The target is a transcriptional regulator from Cyanophyceae, possibly a single domain of it: MTLTFNSDIYSQLLSQHQPRIIKTEEKNEKFLETVEELLSRSNLTPEEDALLELLVKLIEDFEDKHYQLNSSTPFARLMEARSLEQADLVEILGYSDEIVTKT

The starting antibody Fv, numbered sequentially along each chain: VH: DVQLVESGGGLVQPGGSRKLSCSASGFNFRVFDMHWVRQAPEKGLEWVAYIKRTGNKIYYADTVKGRFTISRDDPKNTLFLQMTSLRSEDTAMYYCVRFPSLVRLSYKIFWGQGTTLTVSS VL: DIVMTQATSSVPVTPGESVSISCRSSKSLLHYNGYNLLYWFLQRPGQSPQLLIYRASNRYSGVPDRFSGSGSGTAFTLTISRLEAEDVGVYYCMQSLQARLTFGAGTKLELK

Computed backbone of the complex, before any changes:
Amino acid sequence: MTLTFNSDIYSQLLSQHQPRIIKTEEKNEKFLETVEELLSRSNLTPEEDALLELLVKLIEDFEDKHYQLNSSTPFARLMEARSLEQADLVEILGYSDEIVTKT
Amino acid sequence: DVQLVESGGGLVQPGGSRKLSCSASGFNFRVFDMHWVRQAPEKGLEWVAYIKRTGNKIYYADTVKGRFTISRDDPKNTLFLQMTSLRSEDTAMYYCVRFPSLVRLSYKIFWGQGTTLTVSS
Amino acid sequence: DIVMTQATSSVPVTPGESVSISCRSSKSLLHYNGYNLLYWFLQRPGQSPQLLIYRASNRYSGVPDRFSGSGSGTAFTLTISRLEAEDVGVYYCMQSLQARLTFGAGTKLELK
Repeated sequence: MTLTFNSDIYSQLLSQHQPRIIKTEEKNEKFLETVEELLSRSNLTPEEDALLELLVKLIEDFEDKHYQLNSSTPFARLMEARSLEQADLVEILGYSDEIVTKT
Repeated sequence: DVQLVESGGGLVQPGGSRKLSCSASGFNFRVFDMHWVRQAPEKGLEWVAYIKRTGNKIYYADTVKGRFTISRDDPKNTLFLQMTSLRSEDTAMYYCVRFPSLVRLSYKIFWGQGTTLTVSS
Repeated sequence: DIVMTQATSSVPVTPGESVSISCRSSKSLLHYNGYNLLYWFLQRPGQSPQLLIYRASNRYSGVPDRFSGSGSGTAFTLTISRLEAEDVGVYYCMQSLQARLTFGAGTKLELK
């Protein structure tokens, strides 16, 4: 017997959990709780598997943004919160907190 | 229950080839990164290879690069290590290791039971 | 590669005593999210490694509270208070800051 993907069940899961790009730590914690609960189950339906994969991707992207800025310093975290595509990149290389606030 | 069962070891002559398998069960294999780690007799742990959950990032230890190929078959919940040009220093217990892709879930690291490869004339 | 150093290869121990095992890394293991990506494993004879401590200081589920991890950056310590005979084996530290995992050489605890 083969479980097939049911779009109505998946739509209900999407309505319930409302997965979206993560912009806050509060949302990240909520999605992480859902991932942990799904991973605690012996078996998942195809629709639950799809939700799990989506949430893992969203959380991973959130973590990767912080990691890509070389996370060993508080300065790296601050730079992630602001775009580095701005002309202020040259002034940021001057290592001044005042430069960071311009962006 | 989470299980990782390695197989495919045994005795191989130098210069030979061998493919190790790791069968995963009791968890969603496709959302985890996987590693191979080996341990020579009475020695420490040595990382061998890594494959990301998506399969699009793969890294090898310098000691095996060019000779070993890691791969995964997510529909079959199986991790592989294809080994060629085997040397006596490849003799070891080989473990597959489940590794969470998310830092927040790093407590979900899990080691298999291991399979022994012996490279000897 | 990040080099992990366990300077002590073997420690003779007596049940009931406290023992500490050191681990140093060649690079800070502090991730930008505030976690130290440092792990402790115990390998008993004939067994696979088992997780004791994750992210430097967190005990894995089921690990007795006599095990504690501490440290940050490049220097880390595993402490075992009130050591029991079943605690003998080889203790490894490992970093996961990079996917290219590296391990310390191991510190063996043996009964005197």

All structures and effects on binding described here are computed predictions, not measurements.

Following the first round's replacements, VH Asn28Trp and VH Leu102His, the target is predicted to be bound far worse than by the starting design, which remains the template. In CDR-H1, Asn28 hydrogen-bonds to target Asp49 and rests against Leu52. In CDR-H3, Leu102 lies against the target's helical Ile59, Glu60 and Glu63. The variant has no reliable placement, so either tryptophan's bulk or histidine's polarity could be responsible.

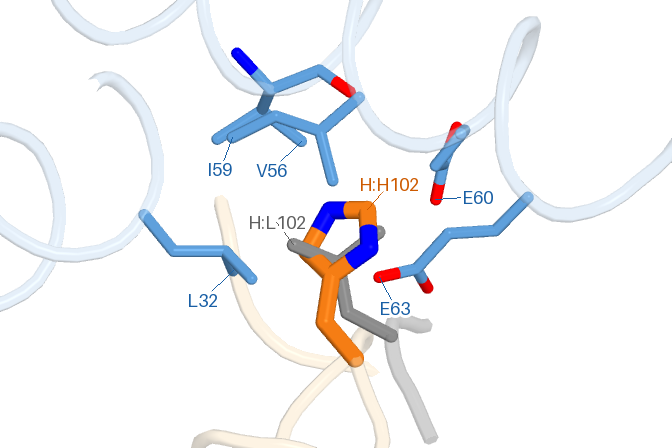
VH Leu102His near target Ile59, Glu60 and Glu63, with the old side chain gray, the new one orange and target residues blue. Dashes in these pictures mark polar contacts in a single prediction; only those that persist from model to model count as bonds in the text.

The predicted effect of VH Phe32Lys with VL Gly34Asn is a large reduction in binding. VH Phe32 in CDR-H1 touches target Leu39, while VL Gly34 in CDR-L1 makes no lasting contact. No dependable complex emerges. Lysine is a poor chemical match for leucine, but losing glycine might also strain the VL loop.

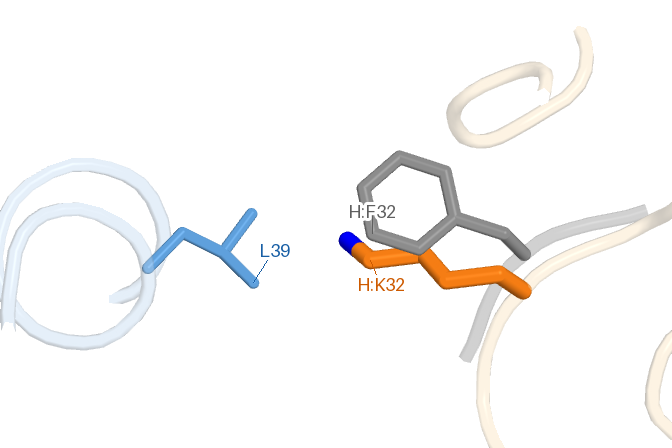
VH Phe32Lys beside target Leu39, overlaid on the template's pose.

For VH Lys52Ser with VL Tyr32Thr, the computed binding call is essentially no change, and the template stays. CDR-H2 loses the salt bridge from Lys52 to target Glu60. In CDR-L1, Tyr32 lies against target His66 and Tyr67, whereas threonine only grazes Tyr67. The antibody repositions, and neither original side chain appears essential, perhaps partly because VH Arg53 also pairs with Glu60 in the template.

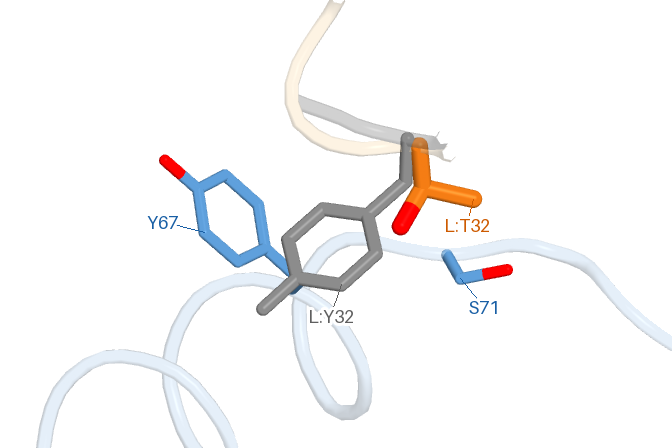
VL Tyr32Thr near target Tyr67 and Ser71, with the old binder overlaid on the new pose.

Following VH Arg104Asn and VH Leu105Arg, predicted binding is far weaker than the template's. In CDR-H3, Arg104 forms a salt bridge with target Glu29 and touches Leu32, while Leu105 contacts Leu32 and Glu36. The variant cannot be placed with confidence. Moving the positive charge along by one residue apparently does not substitute for the original arrangement.

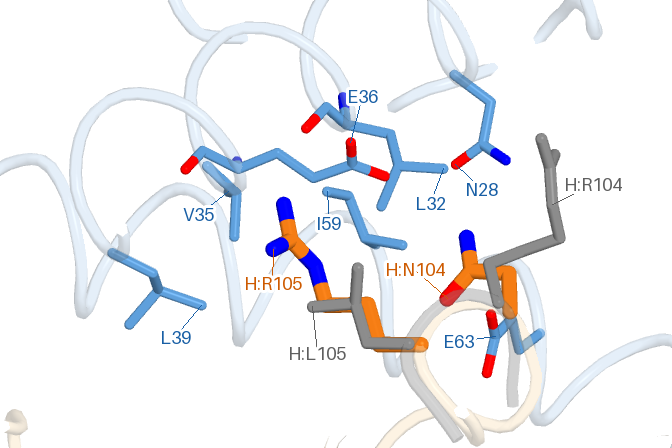
VH Arg104Asn and VH Leu105Arg near target Leu32, Glu36 and Glu63, overlaid on the template's pose.

The modelled effect of VH Leu102Arg with VL Leu30His is a steep drop in binding. VL Leu30 in CDR-L1 has no regular target partner, so suspicion falls on VH position 102. Arginine might seem suited to target Glu60 and Glu63, but it replaces a hydrophobic side chain against Ile59. Without a trustworthy pose, this remains an inference.

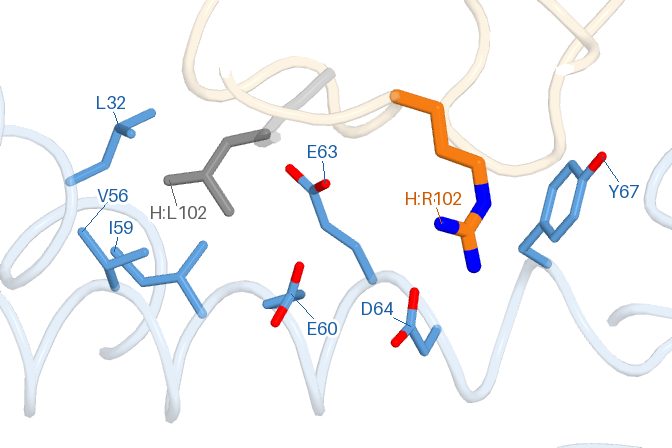
VH Leu102Arg near target Ile59, Glu60 and Glu63, overlaid on the template's pose.

The predicted binding call for VL Leu30Ile with VL Tyr32Val is roughly no change, so neither is kept. Ile30, like the leucine, makes no consistent contact. With the antibody shifted, Val32 retains target His66 and Tyr67 and also reaches Asn70. This position again seems to manage without an aromatic ring.

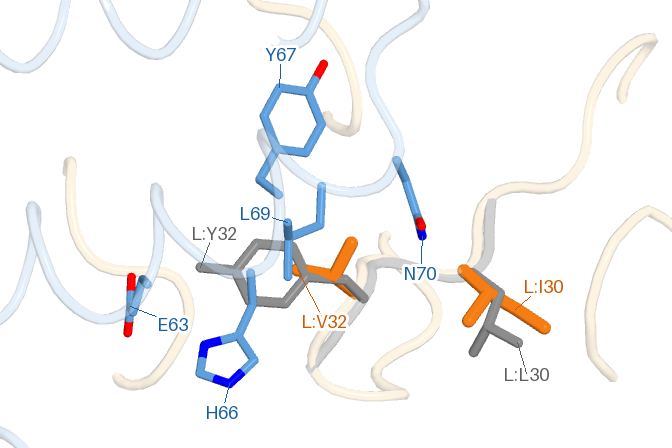
VL Tyr32Val and VL Leu30Ile near target His66, Tyr67 and Asn70, with the old binder overlaid on the new pose.

With VH Lys52Arg and VH Leu102Arg, the target is expected to be bound much more weakly than by the template. Arginine at 52 preserves the charge that pairs with target Glu60, yet no credible pose results. Arg102 is the feature shared with the fifth round, strengthening the suspicion that a long, charged side chain fits poorly beside target Ile59.

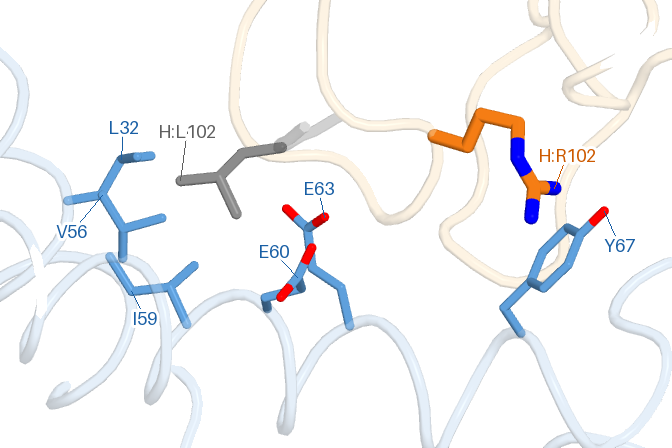
VH Leu102Arg near target Val56, Ile59 and Glu60, overlaid on the template's pose.

The computed effect of VH Arg104Asn with VL Gly34Val is a large reduction in binding, and the variant's placement is uncertain. Asparagine cannot reproduce the salt bridge to target Glu29. However, branched valine could also distort CDR-L1 at a glycine with no stable target contact, so the causes cannot be separated.

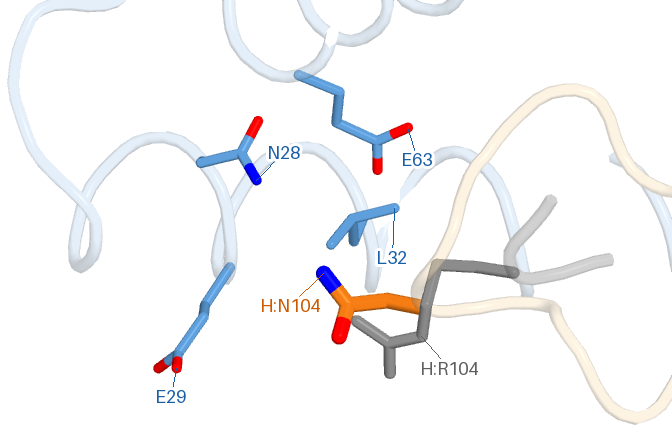
VH Arg104Asn near target Glu29 and Leu32.

For VH Leu102Asp with VL Leu30Tyr, the predicted binding call is a heavy loss. VL Leu30 has no lasting contact to give up, whereas Asp102 would put a negative charge beside target Glu60 and Glu63 and remove hydrophobic cover from Ile59. Repulsion is plausible, though there is no reliable pose to confirm it.

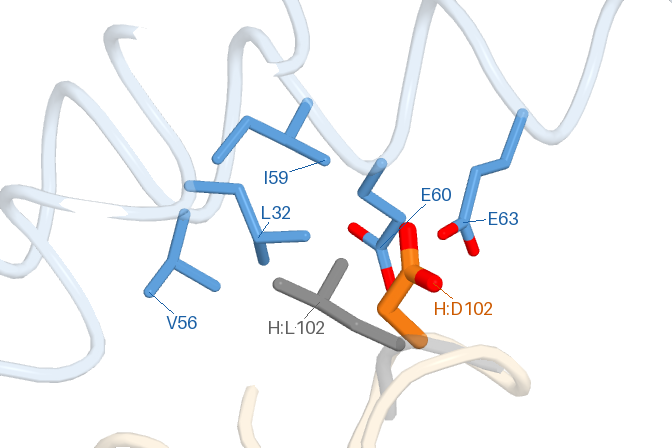
VH Leu102Asp near target Ile59, Glu60 and Glu63, overlaid on the template's pose.

Following VH Leu102Arg and VH Val103Leu, modelled binding falls far below the template's, again without a convincing complex. Val103 in CDR-H3 hydrogen-bonds to target Glu63 through its backbone, which leucine could in principle also do. Arg102 is therefore the likelier cause, although it is never tested alone.

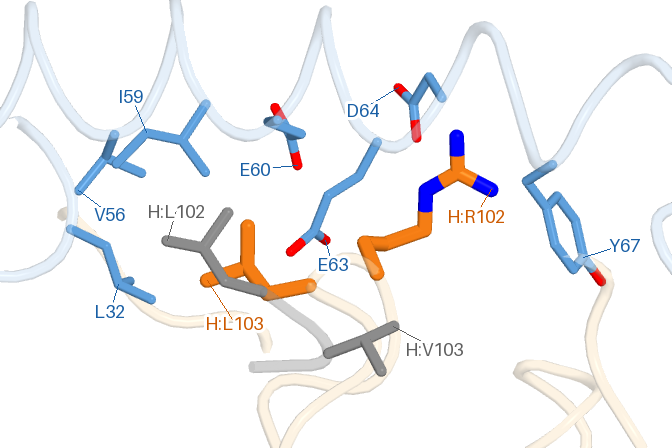
VH Leu102Arg and VH Val103Leu near target Ile59, Glu63 and Asp64, overlaid on the template's pose.

The predicted effect of VH Asn28His with VL Asn33Asp is an improvement in binding, and this variant becomes the template. As the antibody shifts, His28 gives up asparagine's hydrogen bond to target Asp49, keeps Leu52, adds Leu39 and Leu44, and hydrogen-bonds to the backbone of Arg41. Its ring offers both a flat face for leucines and a polar edge. In CDR-L1, Asp33 brushes target His66 where asparagine had no steady partner, and VL Tyr32 gains contact with target Glu63. The richer contacts point toward His28, but the credit belongs to the pair.

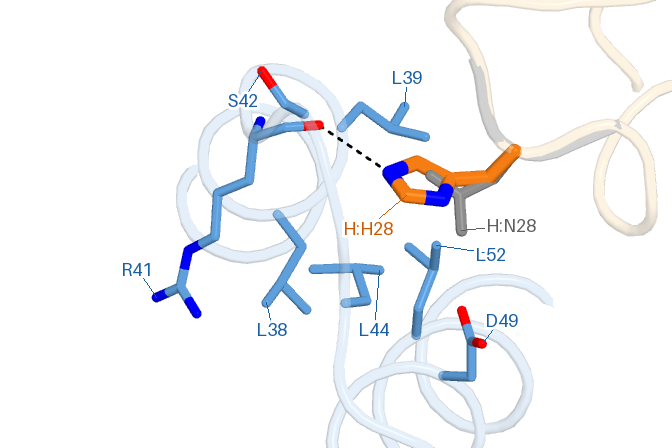
VH Asn28His among target Leu39, Arg41, Leu44 and Leu52, with the old binder overlaid on the new pose.

The computed binding call for VH Val31Asn with VL Ser28Glu is a loss, so both are dropped. In a shifted pose, Asn31 in CDR-H1 keeps valine's contact with target Leu52 and adds a hydrogen bond to Asp49. VL position 28 in CDR-L1 has no consistent contact before or after. The contacts do not explain the decline, which might reflect lost hydrophobicity or extra negative charge near an acidic surface.

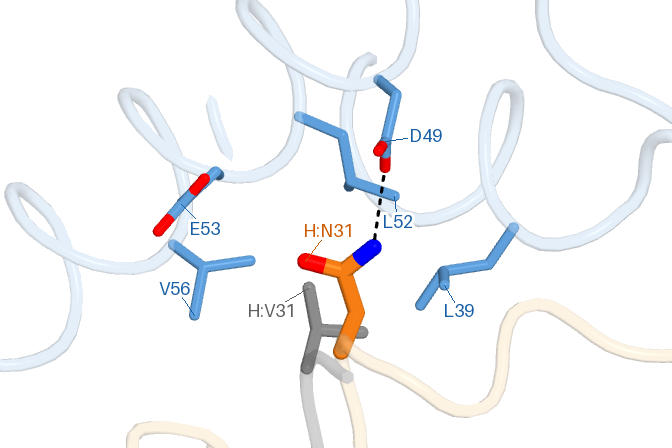
VH Val31Asn near target Asp49, Leu52 and Glu53.

Following VH Leu102Val and VH Lys108Tyr, the target is predicted to be bound better than by the template, and both are carried forward. Val102 retains target Ile59, Glu60 and Glu63, while Tyr108 in CDR-H3 takes over lysine's contact with Leu39. The antibody moves, and VL Tyr32 loses a hydrogen bond to the backbone of target Glu63. Since the replaced residues keep their partners, the gain may come from fit: valine is compact and still hydrophobic, and an aromatic ring suits leucine better than a charged chain does. Neither replacement is isolated.

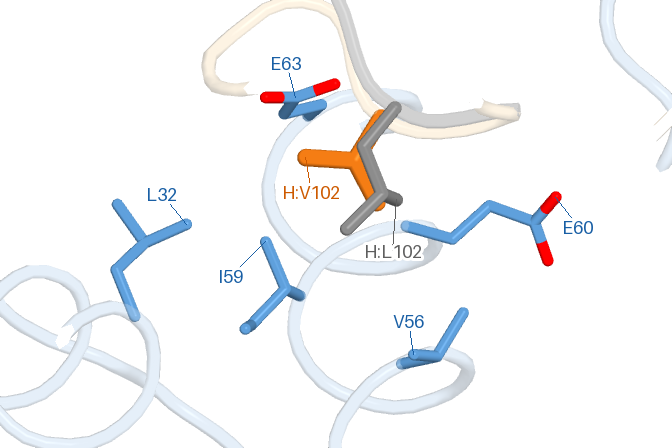
VH Leu102Val near target Ile59, Glu60 and Glu63.

The modelled effect of VH His28Met with VH Lys52His on binding is about neutral, leaving the template unchanged. Met28 keeps target Leu39, Leu44 and Leu52 but loses the hydrogen bond to the Arg41 backbone. His52 exchanges the salt bridge with target Glu60 for a hydrogen bond. VH Arg53 gains contact with target Lys57, and VH Arg30 no longer nestles against target Asp49. Covering the leucines may matter more at VH position 28 than hydrogen bonding does.

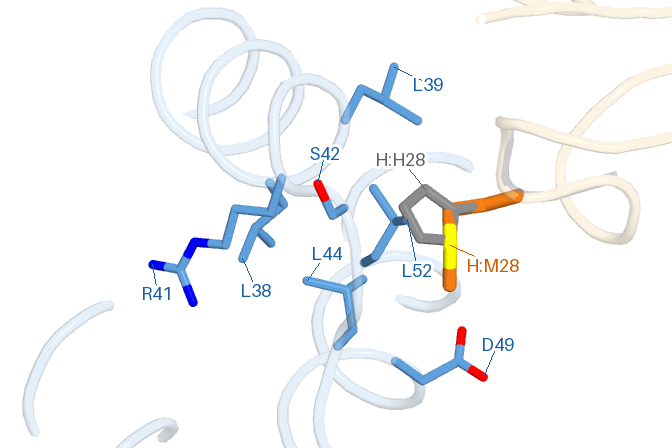
VH His28Met among target Leu39, Arg41, Leu44 and Leu52.

For VH Phe32Tyr with VH Arg104Ala, the predicted binding call is a large loss. Tyr32 only skims target Leu39, which phenylalanine contacts fully. Ala104 keeps the contact with target Leu32 and its own backbone hydrogen bond to Glu63, but loses the salt bridge to Glu29. Every variant lacking Arg104 fares badly, suggesting that its charge matters, although the weakened Leu39 contact may contribute here.

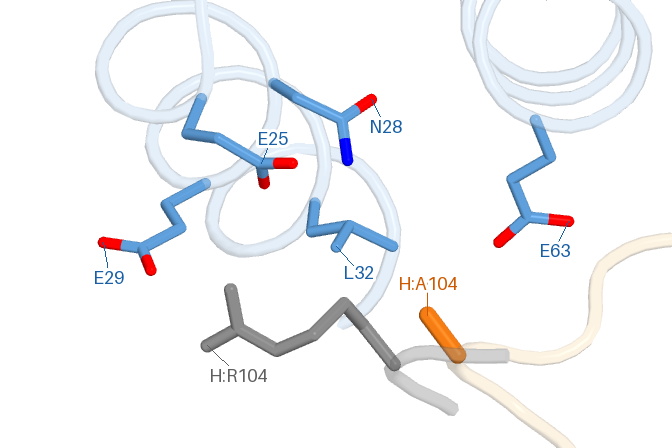
VH Arg104Ala near target Glu29, Leu32 and Glu63.

Following VH Val103Arg and VL Leu97Trp, the target is expected to be bound about as well as by the template, so neither is adopted. Arg103 keeps valine's interactions with target Glu63, adds a hydrogen bond to that residue's backbone and forms a salt bridge with Asp64. In CDR-L3, Trp97 trades a faint contact with target Tyr67 for one with target Asp97. As the antibody shifts, VL Asp33 gains target Tyr67, but VL Tyr32 loses Glu63 and His66, and VH Arg30 loses its close fit against Asp49. These gains and losses may cancel.

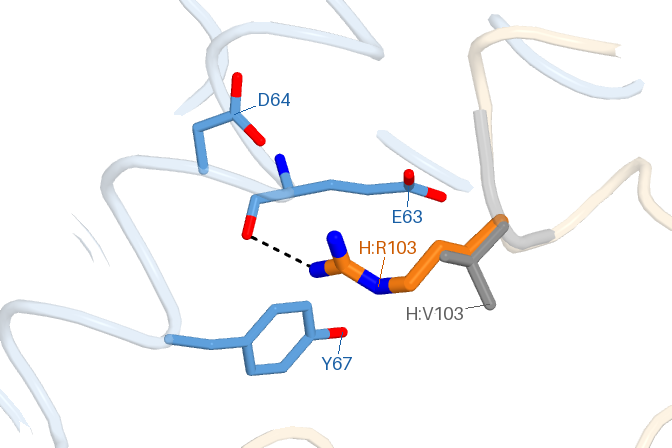
VH Val103Arg near target Glu63, Asp64 and Tyr67, with the old binder overlaid on the new pose.

The best design carries VH Asn28His, VH Leu102Val, VH Lys108Tyr and VL Asn33Asp. It is predicted to bind far better than the start, with a confidently modelled interface.

Its sequence is: VH: DVQLVESGGGLVQPGGSRKLSCSASGFHFRVFDMHWVRQAPEKGLEWVAYIKRTGNKIYYADTVKGRFTISRDDPKNTLFLQMTSLRSEDTAMYYCVRFPSVVRLSYYIFWGQGTTLTVSS VL: DIVMTQATSSVPVTPGESVSISCRSSKSLLHYDGYNLLYWFLQRPGQSPQLLIYRASNRYSGVPDRFSGSGSGTAFTLTISRLEAEDVGVYYCMQSLQARLTFGAGTKLELK

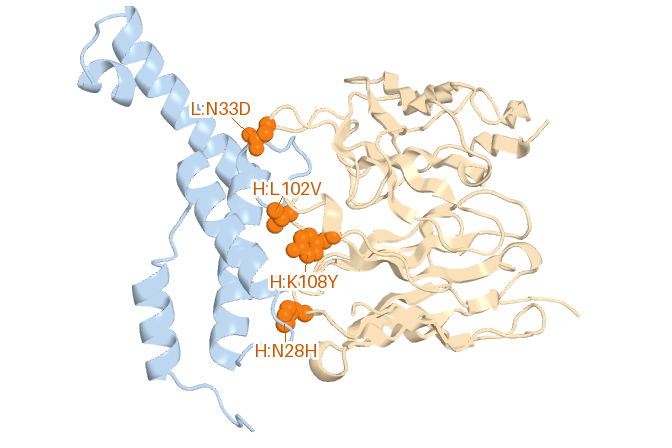
The final complex, with the target pale blue, the binder pale orange and side chains that differ from the start as orange spheres.

On this largely helical target surface, the predictions favor covering hydrophobic patches and pairing with the surrounding acids, mainly through VH. They favor a compact hydrophobic residue at VH 102 against target Ile59, leucine at VH 105 against Leu32, and phenylalanine at VH 32 and tyrosine at VH 108 against Leu39. Histidine or methionine at VH 28 covers target Leu39, Leu44 and Leu52, while valine at VH 31 meets Leu52.

Among the polar contacts, VH Arg104 with target Glu29 looks most worth preserving. VH Arg30 pairs with target Asp49 and Glu53, and VH Arg53 with Glu60. Hydrogen bonds join VH Ser101 to target Glu60, VH Tyr107 to Glu36, and the backbone of VH 103 and 104 to Glu63. The side chains at VH 52, VH 103 and VL 32 appear more forgiving.

The predictions argue against charged or polar residues at VH 102, against removing VH Arg104 and, less clearly, against replacing VH Phe32 or VL Gly34. VL Asp33 ends up near the like-charged target Glu25, so its retention does not show that an acid is favored there. Because every round pairs replacements, all these preferences are inferences.